Client: What is the target, and where does the binder sit?

Consultant: It is a STAS/SEC14 domain-containing protein from Chondromyces apiculatus, possibly just one domain of it. The site spans a helical face, part of a strand, and loops near both ends of the chain.

Client: The target sequence is MYEVESPDLVRVKLQGDLSAEESELSVELYRQVGEQCGRVLVMIDASTVGGIPVEARKTIQAALGVPFRGFVIHGGGFMARVLIKMLLNTLKLFIPSMDMPVEFCATKGEAERWIARRRAALGPLPGASPLTS

The starting nanobody, numbered sequentially along its chain, is QVQLVESGGGLVQAGGSLRLSCAASGFTSSKQILWWYRQAPGKEREWVAAIFLKTNAMWYADSVKGRFTISRDNAKNTVYLQMNSLKPEDTAVYYCNVYKRDKSGESETYWGQGTQVTVSA

A model of the two together, with the target as the first chain:
Amino acid sequence: MYEVESPDLVRVKLQGDLSAEESELSVELYRQVGEQCGRVLVMIDASTVGGIPVEARKTIQAALGVPFRGFVIHGGGFMARVLIKMLLNTLKLFIPSMDMPVEFCATKGEAERWIARRRAALGPLPGASPLTS
Amino acid sequence: QVQLVESGGGLVQAGGSLRLSCAASGFTSSKQILWWYRQAPGKEREWVAAIFLKTNAMWYADSVKGRFTISRDNAKNTVYLQMNSLKPEDTAVYYCNVYKRDKSGESETYWGQGTQVTVSA
Repeated sequence: MYEVESPDLVRVKLQGDLSAEESELSVELYRQVGEQCGRVLVMIDASTVGGIPVEARKTIQAALGVPFRGFVIHGGGFMARVLIKMLLNTLKLFIPSMDMPVEFCATKGEAERWIARRRAALGPLPGASPLTS
Repeated sequence: QVQLVESGGGLVQAGGSLRLSCAASGFTSSKQILWWYRQAPGKEREWVAAIFLKTNAMWYADSVKGRFTISRDNAKNTVYLQMNSLKPEDTAVYYCNVYKRDKSGESETYWGQGTQVTVSA
């Protein structure tokens, strides 16, 4: 049985070096999804990332208000995964009560299944527009 | 102030097509997401499609993928929802929506009045 798919999932493909402008746009996207849906799930394809500059730390404070409820990453080399893990762990340190599991998978298919399980565990979204009432 | 006006709804037979419009005014940022939702009688409002106006990234609910297409006209500040291969279960009032957080920290959701789509067998 299939229900209407939730708009709370943001799919991100990292290509080349992550610029400050791209980071800021991504955070703005997450913020608006979080405000609309009350939660954000992120799937990151790191398979074509070139580098993750140290400047990525600048965007973390802009993301602190976003209600992240899970990250799943697939692809990417060892260094890219280490840097992604470091950034997400930094976010967890600022908001230790946030229920934000982080999962690294070998394939996109594994990441899709992880998202499906995570959505099942979180339950349905609290209505399409919590601000209409 | 943001204002949204939907148009283009109507009565159509199953298998037919309609194109909805959402005319937007009163915002100057291209960093908004414009959302389409629908609500059938006795059901909760459900998400249909979205577009991030800065990048034209587009998402669709699984129930409409391949049948509905979201697009925009930059010159007219208008977003469209092209609905093809319509089914009776697509019958609903369709709304466009933007969400904006003002400088005072208050969150504001802007909805249009809605446009009725009725699909007959």

Consultant: All the structures and outcomes here are computed, with no experimental check. Each step is compared with the reference, the best design so far.

Client: The first step is Q32->A/S107->G. Binder Q32 in CDR1 grazes the target's own Q32, and S107 in CDR3 has no steady contact.

Consultant: Predicted affinity falls sharply, with no reliable pose. Such sparse contacts don't explain it, though either residue might help shape its loop.

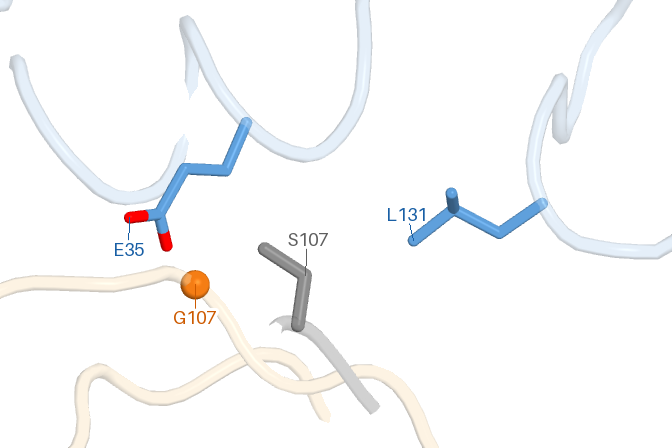
S107->G near target E35 and L131, with the old side chain gray, the new one orange and target residues blue. These views use one predicted model apiece and draw its polar contacts as dashes; a bond that most other predictions lack is treated as absent in the text.

Client: What about Y99->D/R101->Y in CDR3? Y99 rests against target E35, and R101 forms a salt bridge with it.

Consultant: Predicted affinity falls steeply, and the binder finds no convincing placement. Removing a positive charge and adding a negative one beside a glutamate probably turns attraction into repulsion.

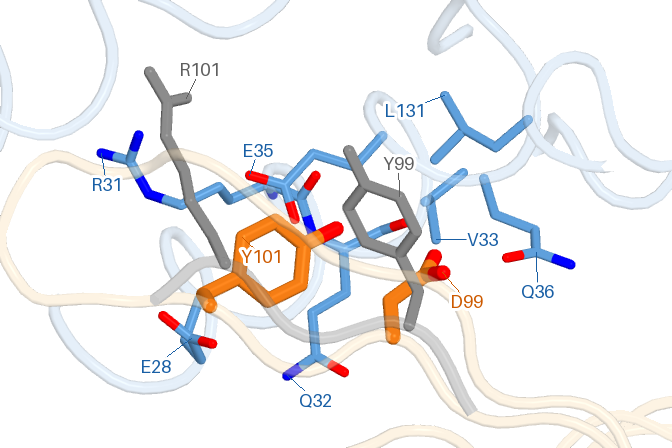
Y99->D/R101->Y with target E35, Q36 and their neighbours.

Client: Next is K31->M/I33->L in CDR1. Both positions make backbone hydrogen bonds to target Q32, and I33 also packs against L29 and Q32.

Consultant: There is a large fall in predicted affinity, with no dependable pose. Backbone bonds need precise loop placement, which leucine's different branching or the lost charge could disturb.

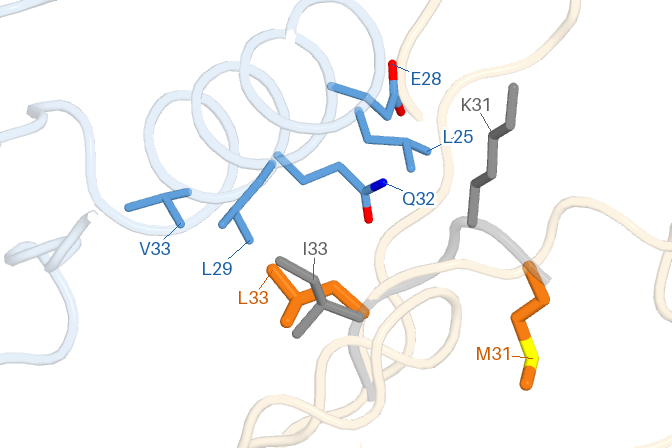
K31->M/I33->L beside target L25, E28, L29 and Q32.

Client: And I33->V/N97->Y? I33 lies on target L29 and Q32, while N97 in CDR3 hydrogen-bonds to Q36.

Consultant: Again predicted affinity falls far, leaving the pose uncertain. Valine may underfill its space, or tyrosine may crowd a spot suited to a small amide.

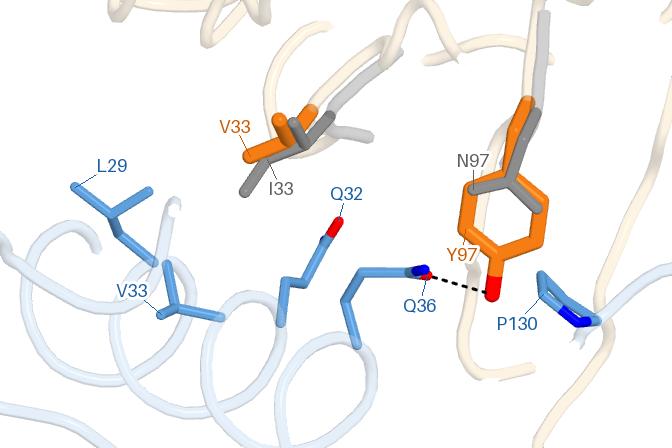
I33->V/N97->Y with target L29, Q32, V33 and Q36.

Client: Now Y99->R/T109->S in CDR3. Y99 touches target E35, and T109 has no lasting contact.

Consultant: Predicted affinity rises, and this becomes the reference. R99 still lies against E35 and adds a hydrogen bond to Q36, while S109 makes no steady contact. A long, positive hydrogen-bond donor plausibly suits that acid and amide, though the edits aren't tested separately.

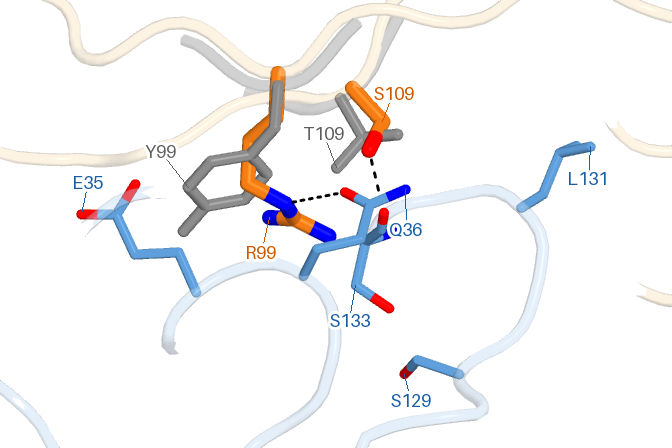
Y99->R/T109->S near target E35, Q36 and L131.

Client: How does W59->L/R99->S fare? W59 in CDR2 covers target V4 and L29, and R99 engages E35 and Q36.

Consultant: Predicted affinity falls heavily, and no trustworthy pose emerges. Both replacements are smaller, so hydrophobic cover and polar reach are probably lost together.

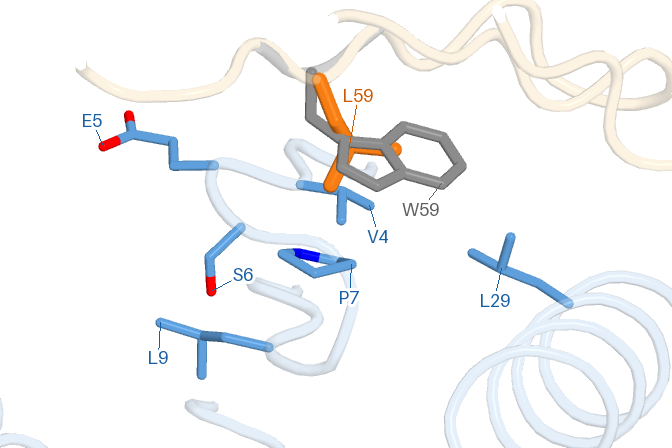
W59->L with target V4, P7 and L29.

Client: Then Q32->A/M58->S. Binder Q32 brushes target Q32, and M58 in CDR2 brushes V4.

Consultant: The fall in predicted affinity is large, without a settled pose. Q32->A has now accompanied that result twice, hinting that the glutamine matters more than its light contact suggests.

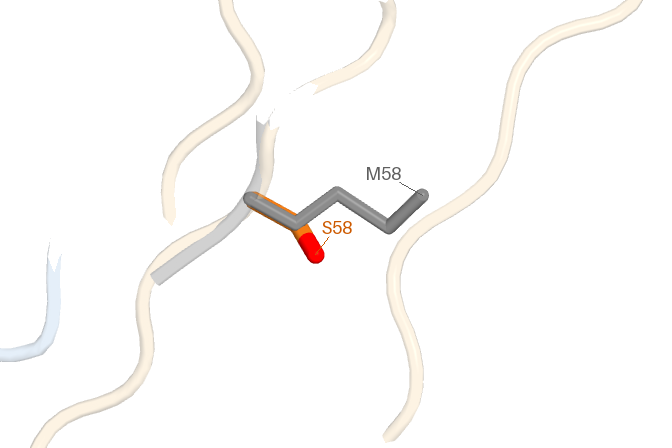
M58->S, with no target residue close enough to be drawn.

Client: Consider R99->D/S109->R. R99 meets target E35 and Q36, while S109 holds no steady contact.

Consultant: Predicted affinity falls. D99 puts a negative charge near E35 and lacks the bond to Q36. R109 hydrogen-bonds to the E35 backbone and packs against P130, but apparently cannot compensate.

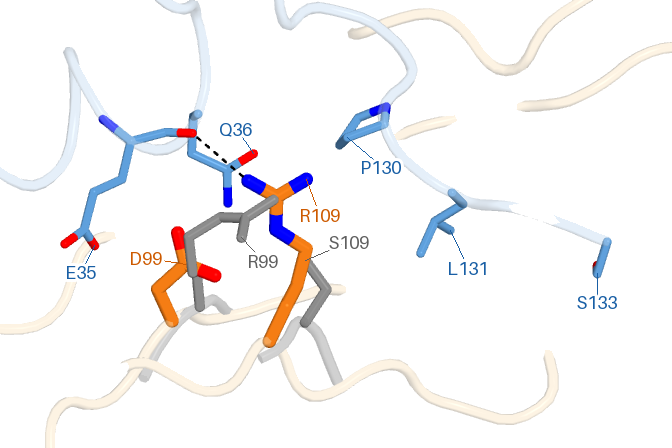
R99->D/S109->R beside target E35, Q36 and P130.

Client: What happens with W35->T/K54->I? W35 in CDR1 sits against target P7 and Q36, and K54 in CDR2 against L25.

Consultant: Predicted affinity falls a long way, with no credible pose. Threonine probably leaves a gap where the broad ring sat, though the edit at 54 may contribute.

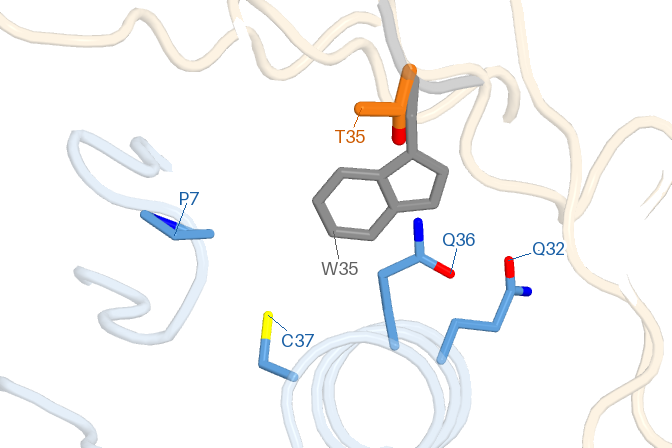
W35->T with target P7, Q32, Q36 and C37.

Client: And I33->H/W35->Y? I33 contacts target L29 and Q32, and W35 contacts P7 and Q36.

Consultant: A steep fall in predicted affinity follows, and the placement is unresolved. Histidine is more polar than isoleucine and tyrosine smaller than tryptophan, so both may fit this partly hydrophobic surface poorly.

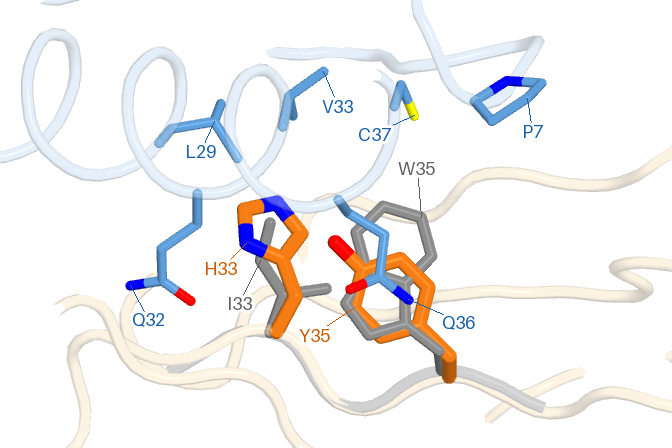
I33->H/W35->Y among target P7, L29, Q32, V33 and Q36.

Client: Next comes S30->R/E108->Y, in CDR1 and CDR3. Neither old residue touches the target consistently.

Consultant: Predicted affinity rises, so both edits join the reference. Neither new residue makes steady contact, but binder W59 gains a hydrogen bond to the backbone of target P7. The effect looks indirect, perhaps through loop shape or a more positive binder facing an acidic site.

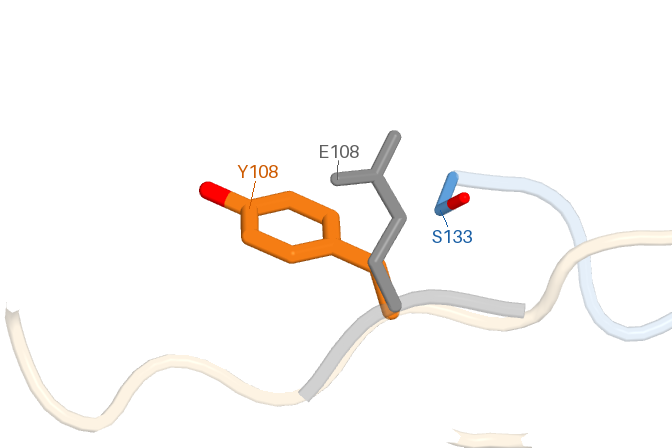
E108->Y near target S133.

Client: What of K31->I/S107->G? K31 now leans on target L25 as well as bonding through its backbone to Q32, and S107 skims E35.

Consultant: Predicted affinity falls sharply, with no firm pose. Glycine could loosen CDR3, and isoleucine lacks lysine's reach and charge.

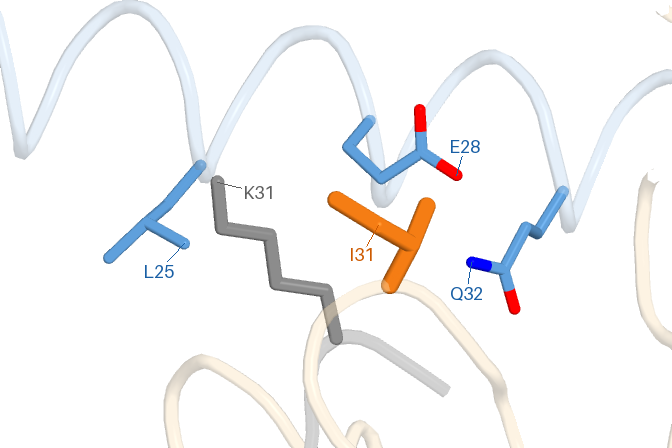
K31->I with target L25, E28 and Q32.

Client: Now T55->A/K100->Q. T55 in CDR2 packs against target L25, and K100 in CDR3 has no stable contact.

Consultant: Predicted affinity falls greatly, and the binder shifts. A55 meets target Y2, while Q100 has no steady partner. Binder W59 gains V4 but loses L29 and its bond to P7. Threonine may help hold CDR2 in position, and the lost charge could also matter.

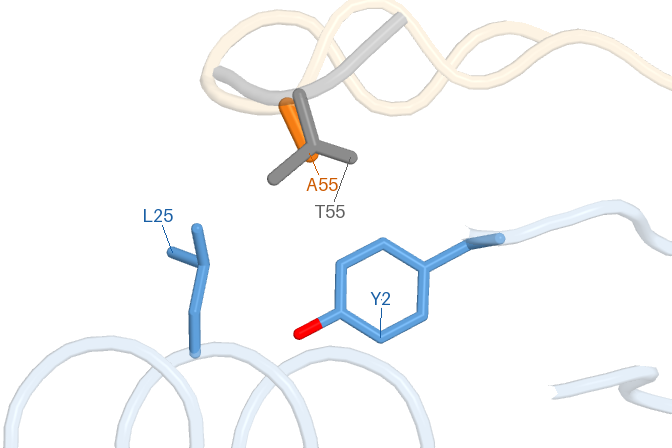
T55->A with target Y2 and L25.

Client: How about T28->I/K31->I in CDR1? T28 has no regular contact, and K31 touches target L25 and Q32.

Consultant: Here predicted affinity falls. I28 makes no steady contact, and I31 keeps the backbone bond to target Q32 but packs against E28, an acid probably better served by lysine. Binder F52 also loses L25. Since I31 can retain a pose, S107->G may have deepened the earlier fall.

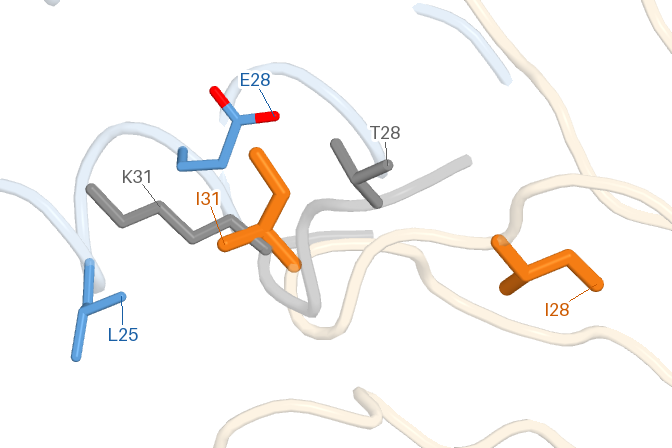
T28->I/K31->I near target L25 and E28.

Client: And T55->A/M58->S? T55 rests on target L25, and M58 now has no steady contact.

Consultant: Predicted affinity falls, with a shifted pose. A55 only grazes L25, S58 stays clear, and binder W59 again gains V4 while losing its bond to P7. Both T55->A variants move, even shedding a like-charge approach between binder K65 and target R11 without net benefit, which suggests threonine steadies the pose.

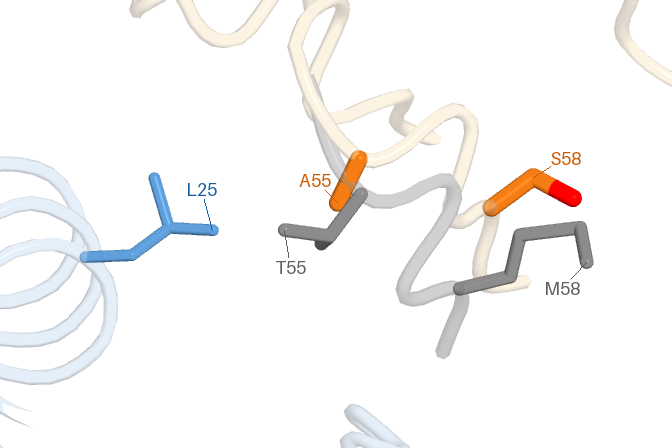
T55->A/M58->S beside target L25.

Client: Which design is best overall?

Consultant: The one carrying S30->R/Y99->R/E108->Y/T109->S. Its predicted affinity is far above the start's, although confidence in the modelled interface is only moderate.

Its sequence is QVQLVESGGGLVQAGGSLRLSCAASGFTSRKQILWWYRQAPGKEREWVAAIFLKTNAMWYADSVKGRFTISRDNAKNTVYLQMNSLKPEDTAVYYCNVRKRDKSGESYSYWGQGTQVTVSA

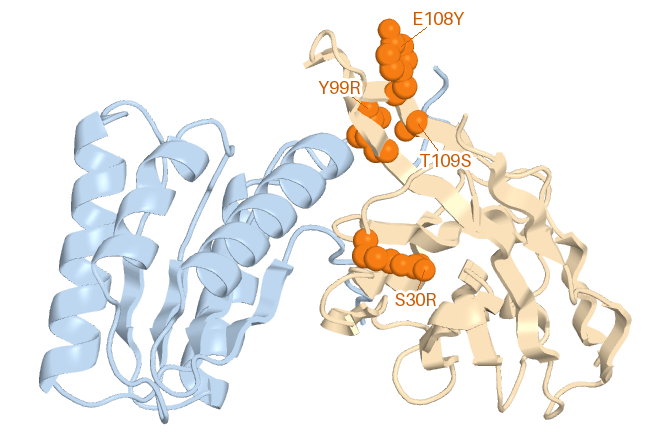
The final complex, with the target pale blue, the binder pale orange and the changed side chains as orange spheres.

Client: So what does this target want from a binder?

Consultant: The predictions favor hydrophobic cover over target P7, L25, L29 and V33. The binder supplies it with branched I33 and aromatic W35, W47, F52 and W59, while K31, K54 and T55 also lie against L25.

The polar part of the helix calls for hydrogen bonds and positive charge. Target Q32 bonds to binder Q32 and to the backbone at 31 and 33. Target Q36 takes bonds from binder Y37, N97 and R99, and E35 is met by the long, basic R99 and R101.

The predictions argue against an acid at binder position 99, smaller side chains at 32, 35, 55 or 59, replacing K31 or I33, and glycine at 107. Edits come in pairs throughout, so each of those preferences is an inference.